User: The target is a bacterial DUF3024 family protein: MPLSEFEIKKYEKAKAAFMAKRRPRPEIRSKLDLDCRLEERTMQLFEVRPQWDDPSVQQEISIAKAKYDSSEMHWKIYWMDSKQQWREYGPDKRATTIEEVFNIIDIDETGAFFG

The starting nanobody, numbered sequentially like the target, is: QVQLQESGGGLVQAGGSLRLSCAASGSTSRIVTMGWYRQAPGKEREFVAGISKRGSADYADSVKGRFTISRDNAKNTVYLQMNSLKPEDTAVYYCAVGNLFLNPDDYDDAALWDYWGQGTQVTVSS

Co-folded model of the target and the binder:
């Protein structure tokens, strides 16, 4: 099901607030940047790095993923482990809004996202 | 805003040991990476050691096997245990922290670190 206009607006506002706190300083963004996208009900947060031998090609390195589970009526959050596998973040963390998703990632209580 | 305070520098004979400490204060909740650089007179500041929030450490080749980096996340403090010191280790040692995840390959790019200490002098006499 496509997202409503209100859901998209909530995401854009939450993304802006998160990026104000976490995005790298402008002068280093050509070497290391942070971005996220929302496709349907899946949000992905990732680093952006230019490819070493072809700087016109950007590389995306996964940090976090959040998927809305309609049957449970909350977002499931995942982190990328050292073996490049998605792991579900703390089953005791409940995020019913996209704002709560971004706050959980920003707090990074366990070091899973930025550790 | 993060403030960094190094301690533990001083004068030591070759073969001796020192332990450096660096405590972070201020807005420390977003600190991800901590590390140490050094600068000898007339030389560029160079990477020494870095450590991730989960404790994964990396070192410059010149100090591997002699230096050990560690951190205490509850105290927002990073340490550098320096053993088997040589006169060429003489330098001002700077604590650095970053709010971004840095891969080990990034550690030697000083521009990627967000906050720096004032430095502490280590002098190794022969």
């Amino acid at each position: 099901m496509p997202l409503s206009e209100f859901e998209i607006k909530k995401y854009e506002k939450a993304k802006a607030a998160f990026m104000a706190k976490r995005r790298p300083r402008p002068e280093i963004r050509s070497k290391l940047d942070l971005d996220c996208r929302l496709e349907e009900r899946t949000m992905q947060l990732f680093e952006v790095r230019p490819q070493w031998d072809d700087p016109s090609v950007q590389q995306e390195i996964s940090i976090a993923k959040a998927k809305y589970d309609s049957s449970e009526m909350h977002w499931k959050i995942y982190w990328m482990d050292s073996k490049q596998q998605w792991r579900e973040y703390g089953p005791d963390k409940r995020a019913t809004t996209i704002e709560e998703v971004f706050n959980i990632i920003d707090i990074d209580e366990t070091g899973a996202f930025f550790g | 805003q993060v403030q960094l305070q190094e301690s533990g520098g001083g004068l030591v004979q070759a073969g001796g040991s020192l332990r450096l400490s660096c405590a972070a204060s201020g807005s420390t909740s977003r600190i991800v990476t901590m590390g140490w650089y050094r600068q000898a007179p007339g030389k560029e500041r160079e990477f020494v050691a870095g450590i991730s929030k989960r404790g994964s450490a990396d070192y410059a080749d010149s100090v591997k096997g002699r230096f050990t980096i560690s951190r205490d996340n509850a105290k927002n403090t990073v340490y550098l245990q320096m053993n088997s010191l040589k006169p060429e280790d003489t330098a001002v040692y700077y604590c650095a922290v970053g709010n971004l995840f840095l891969n080990p390959d990034d550690y030697d790019d000083a521009a990627l670190w967000d906050y720096w200490g004032q430095g502490t002098q280590v002098t190794v006499s022969s």

All structures and binding effects here are computed, not measured.

What does R30L do in the nanobody's CDR1?

Expert: It gives a large predicted gain and becomes the parent. R30 forms a salt bridge with target D106 but crowds the positive target residues K21 and R22. Leucine still packs against K21, probably with that repulsion relieved, and binder S29 gains hydrogen bonds to target K21, R22 and D106.

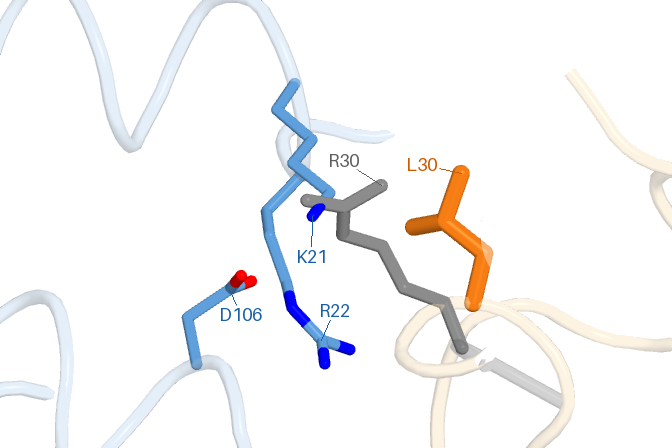
R30L near target K21, R22 and D106, with the old side chain gray, the new one orange and target residues blue. Each close-up shows one of several predicted models, with close polar atoms joined by dashes; the description keeps to bonds found in a majority of the models.

User: What about L102S with L112I in CDR3?

Expert: The pair underperforms in silico and is dropped. S102 gains a hydrogen bond to the target's F114 backbone, but I112 loses leucine's packing against target I28 and K31. Binder S29 also loses its hydrogen bonds.

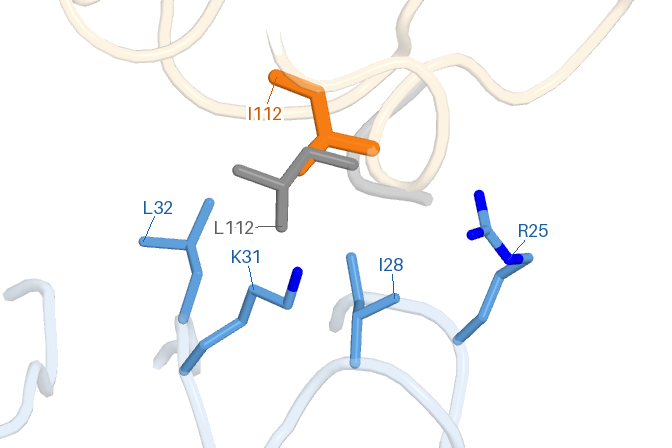
L112I beside target R25, I28, K31 and L32.

User: And N99F with N103Y, also in CDR3?

Expert: Predicted binding is reduced, so the parent stays. F99 keeps the backbone hydrogen bond to target R22, and Y103 rests against target R49, which asparagine only grazes. However, binder S29 lets go of target K21 and D106, which may offset the added packing.

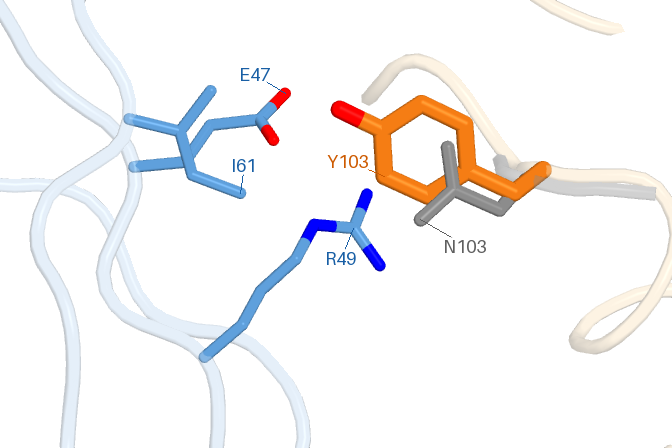
N103Y near target E47, R49 and I61.

User: How does S29G in CDR1 fare with D109S in CDR3?

Expert: The calculation strongly disfavors this design. Glycine gives up serine's hydrogen bonds to target K21, R22 and D106, while S109 loses the salt bridge to target K31. Either loss could be responsible.

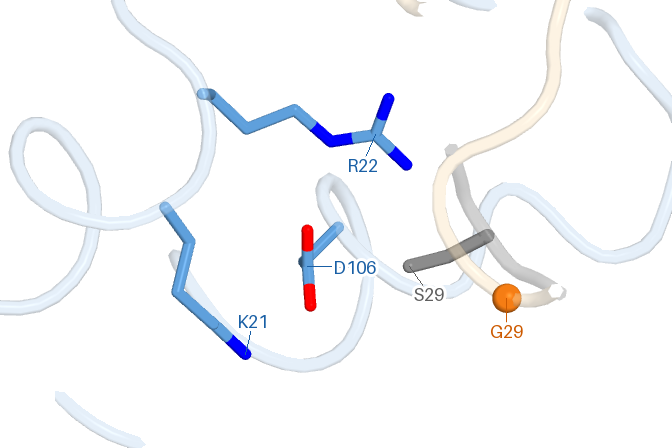
S29G beside target K21, R22 and D106.

User: What happens with L100V and A111E in CDR3?

Expert: They outperform the parent in silico, and both carry forward. The smaller V100 loses target F114 but still packs against P24 and L32. E111 keeps the backbone hydrogen bond to target R25, adding packing on I28 and a salt bridge to K31. An acid plausibly suits this basic patch, though neither mutation appears alone.

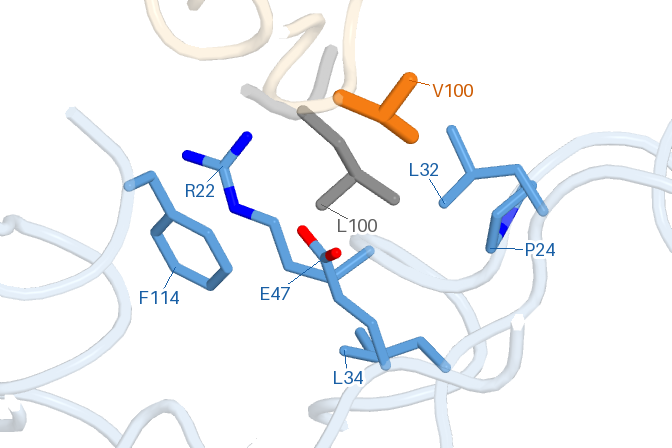
L100V among target R22, P24, L32 and F114.

User: What about S52N in CDR2 with F101G in CDR3?

Expert: This is a predicted gain, and the design becomes the parent. N52 keeps serine's hydrogen bond to the backbone of G115, the target's last residue, and also packs against it. G101 gives up the ring's packing on target F114 and G115, so that ring seems dispensable alongside N52.

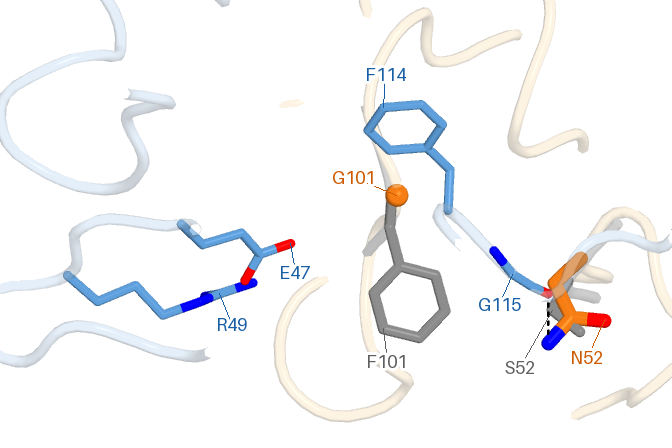
F101G and S52N near target E47, R49, F114 and G115.

User: And N99D with P104A in CDR3?

Expert: The predicted loss is large. D99 retains the backbone hydrogen bond to target R22, and position 104 has no lasting target contact either way. The contacts do not explain this result.

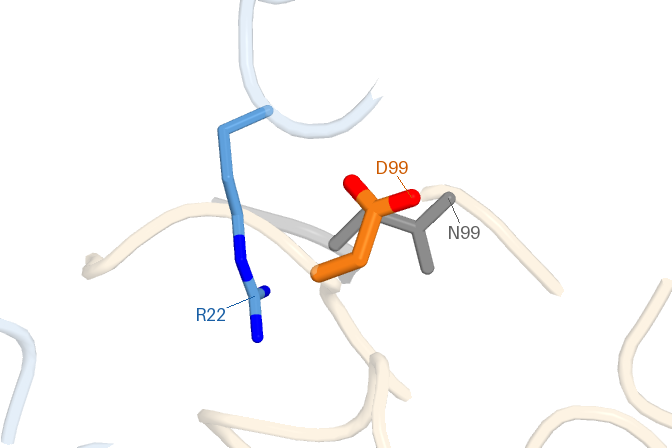
N99D beside target R22.

User: What if N52S restores the serine, together with E111L?

Expert: The calculation disfavors the pair. S52 still hydrogen-bonds to target G115 but no longer packs against it. L111 keeps its contacts with target R25 and I28 but cannot form the salt bridge to K31. Either lost contact may matter.

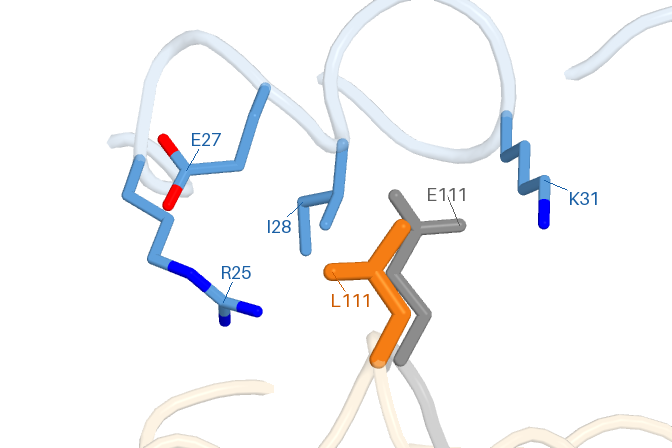
E111L near target R25, E27, I28 and K31.

User: How about S29R with L112I?

Expert: Predicted binding is sharply reduced. R29 trades serine's hydrogen bonds for a salt bridge to target D106, placing a positive charge near target K21, as R30 does in the starting design. I112 only skims target I28 and K31, and binder K53 loses its hydrogen bonds to target I107 and D108.

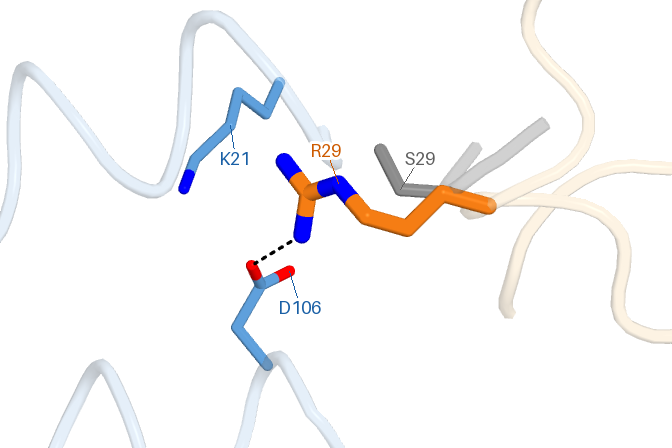
S29R beside target K21 and D106.

User: What do L30E in CDR1 and R54D in CDR2 do?

Expert: They are predicted to be very harmful. E30 keeps leucine's contacts and forms no salt bridge with target K21 or R22. D54 loses arginine's hydrogen bond to the target's G111 backbone, and binder N52 loses its bond to G115. An acid may sit poorly so near the target's C-terminal carboxylate.

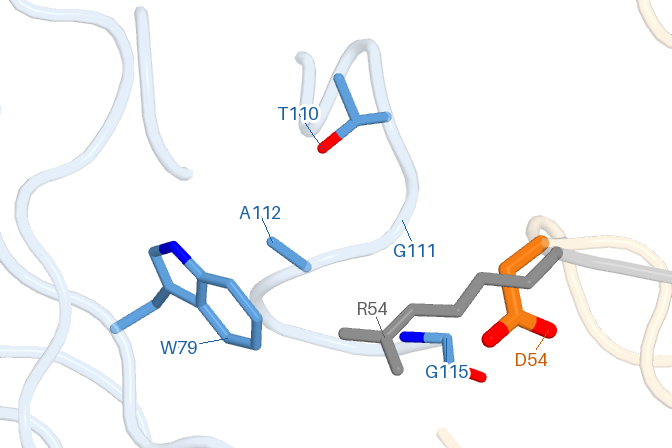
R54D near target W79, T110, G111 and G115.

User: And L30N with R54N?

Expert: This design also underperforms badly in silico. N30 adds a hydrogen bond to target K21, and N54 bonds backbone to backbone with target G115 but loses G111. Binder S29, N52 and K53 each lose hydrogen bonding. Arginine's reach or charge may matter at 54, though position 30 changes in both designs.

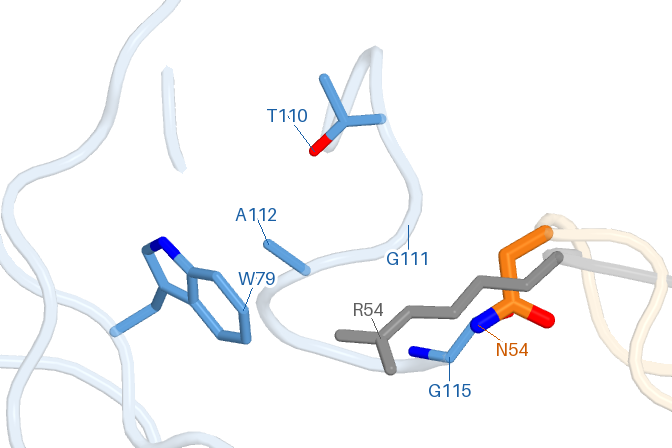
R54N near target W79, T110, G111 and G115.

User: What about G101A with D106S in CDR3?

Expert: The result is a predicted loss. A101 gains packing on target F114, but S106 abandons the salt bridge to target R49, and binder N99 loses its bond to target R22. Binder K53 gains a salt bridge to target D108, apparently without making up the difference.

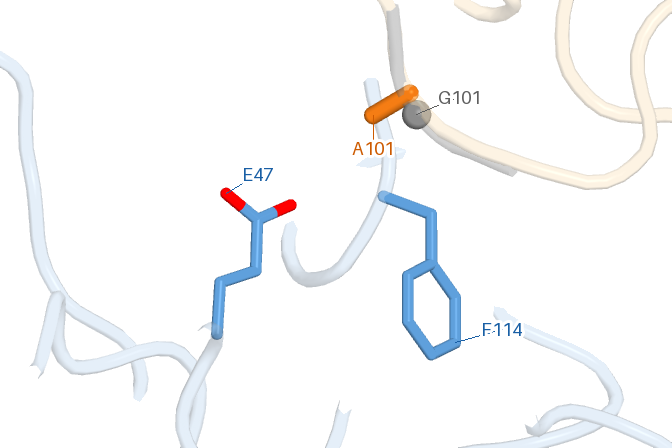
G101A near target E47 and F114.

User: What does the binder's D106V do alone?

Expert: It is strongly disfavored by the calculation. Valine merely brushes target R49, ending the salt bridge. Binder D105 pairs with R49 instead, but S29, L30 and K53 lose hydrogen bonds to the target. The acid at 106 may therefore help position the whole nanobody.

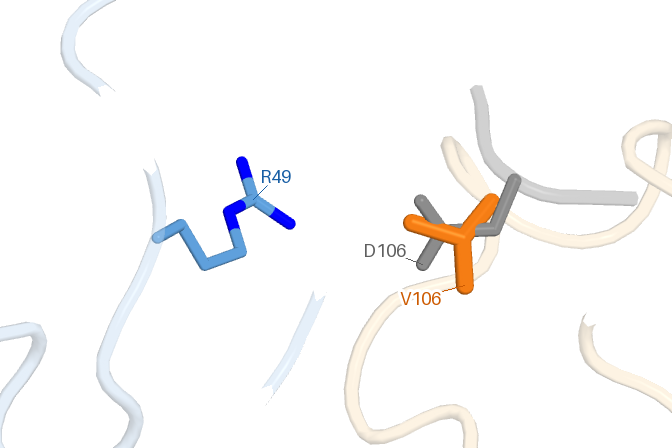
Binder D106V beside target R49.

User: How does L30Y fare with N99D?

Expert: Predicted binding is greatly reduced. Y30 packs against target K21 and R22, but binder positions 29, 30 and 99 all lose their backbone hydrogen bonds to R22. The ring may be too bulky, although N99D also appears in an earlier design with a large predicted loss.

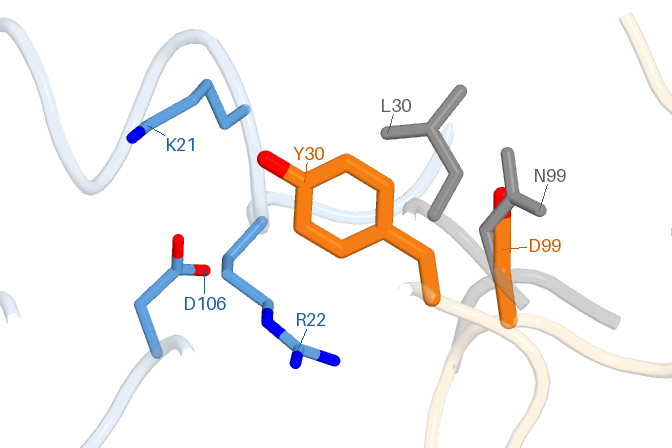
L30Y and N99D near target K21, R22 and D106.

User: And V32M in CDR1 with L102K in CDR3?

Expert: They bring a large predicted loss. M32 keeps target F114 and adds R22, while K102, replacing a leucine with little contact, reaches the target's M80 backbone, F113 and F114. Meanwhile, binder V100 leaves target P24 and L32, and N99 loses its bond to R22. The longer side chains seem to displace CDR3.

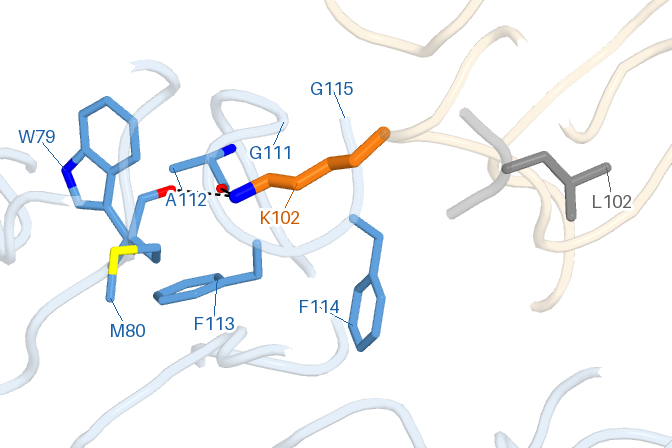
L102K near target M80, F113 and F114, with the old binder laid onto the new pose.

User: What about S29T with K53R in CDR2?

Expert: The pair underperforms in silico. T29 loses the hydrogen bond to target K21. R53 keeps lysine's bonds and adds a salt bridge to target D108 and a backbone bond to G115, but approaches the like-charged R22. Binder N52 also loses its bond to G115, so these similar side chains appear to cost more than they add.

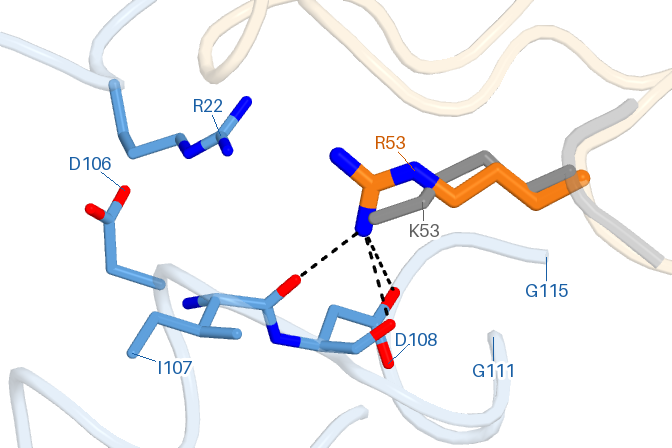
K53R near target R22, I107, D108 and G115.

User: And L30V with N103S?

Expert: Predicted binding is about unchanged, and the parent stays. V30 preserves the packing on target K21 and the backbone bond to R22, suggesting that a smaller aliphatic residue suffices. S103 gives up only a glancing contact with target R49.

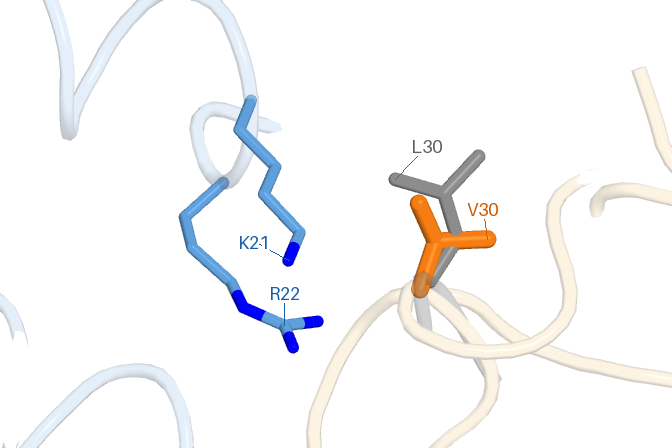
L30V beside target K21 and R22.

User: What does L112I do alone?

Expert: It is predicted to be very harmful. Leucine packs against target I28 and K31, whereas isoleucine only grazes R25 and I28, and binder K53 and N99 lose hydrogen bonds to I107 and R22. Branching nearer the backbone probably spoils the fit, consistent with both earlier designs containing this mutation.

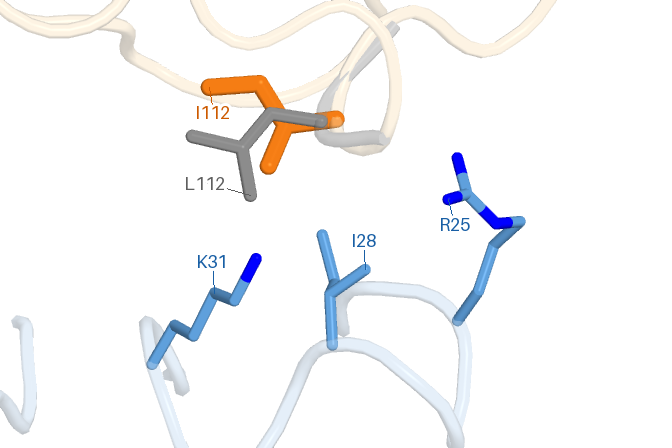
L112I beside target R25, I28 and K31.

User: Which design is best overall, and what does this target want?

Expert: The best carries R30L, S52N, L100V, F101G and A111E, with a large predicted gain over the start and a confidently modelled interface: QVQLQESGGGLVQAGGSLRLSCAASGSTSLIVTMGWYRQAPGKEREFVAGINKRGSADYADSVKGRFTISRDNAKNTVYLQMNSLKPEDTAVYYCAVGNVGLNPDDYDDAELWDYWGQGTQVTVSS

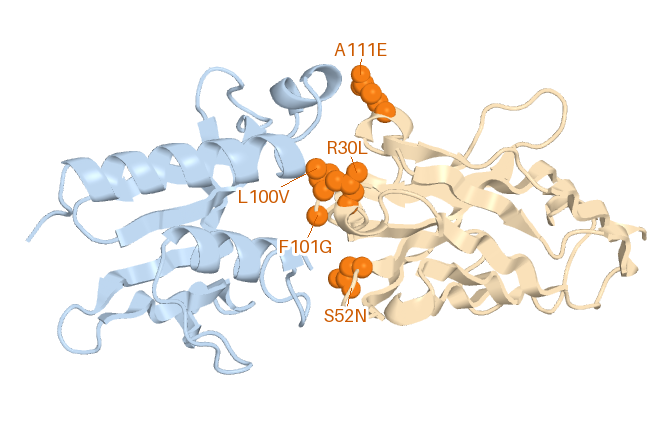
The final complex, with the target pale blue, the binder pale orange and side chains that differ from the start as orange spheres.

The clearest preferences come from single mutations. The predictions favor leucine over arginine at binder position 30 beside target K21 and R22, aspartate at 106 facing target R49, and leucine at 112 against target I28 and K31. Valine also appears tolerated at 30.

Paired mutations give weaker evidence. They favor a small hydrogen-bonding serine at 29 and acids at 109 and 111 facing target K31. In CDR2, they favor polar N52, K53 and R54, which hydrogen-bond to the backbone of the target's C-terminal stretch. Compact hydrophobic V32 and V100 cover target F114, P24 and L32, and glycine suffices at 101. Binder D114 pairs with target R25 but is never varied.

The predictions argue against positive charge beside target K21 and R22, removing the acid at binder 106, and isoleucine at 112. More tentatively, they disfavor aspartate at 99 and larger side chains that add contacts while disturbing the backbone hydrogen bonds to target R22.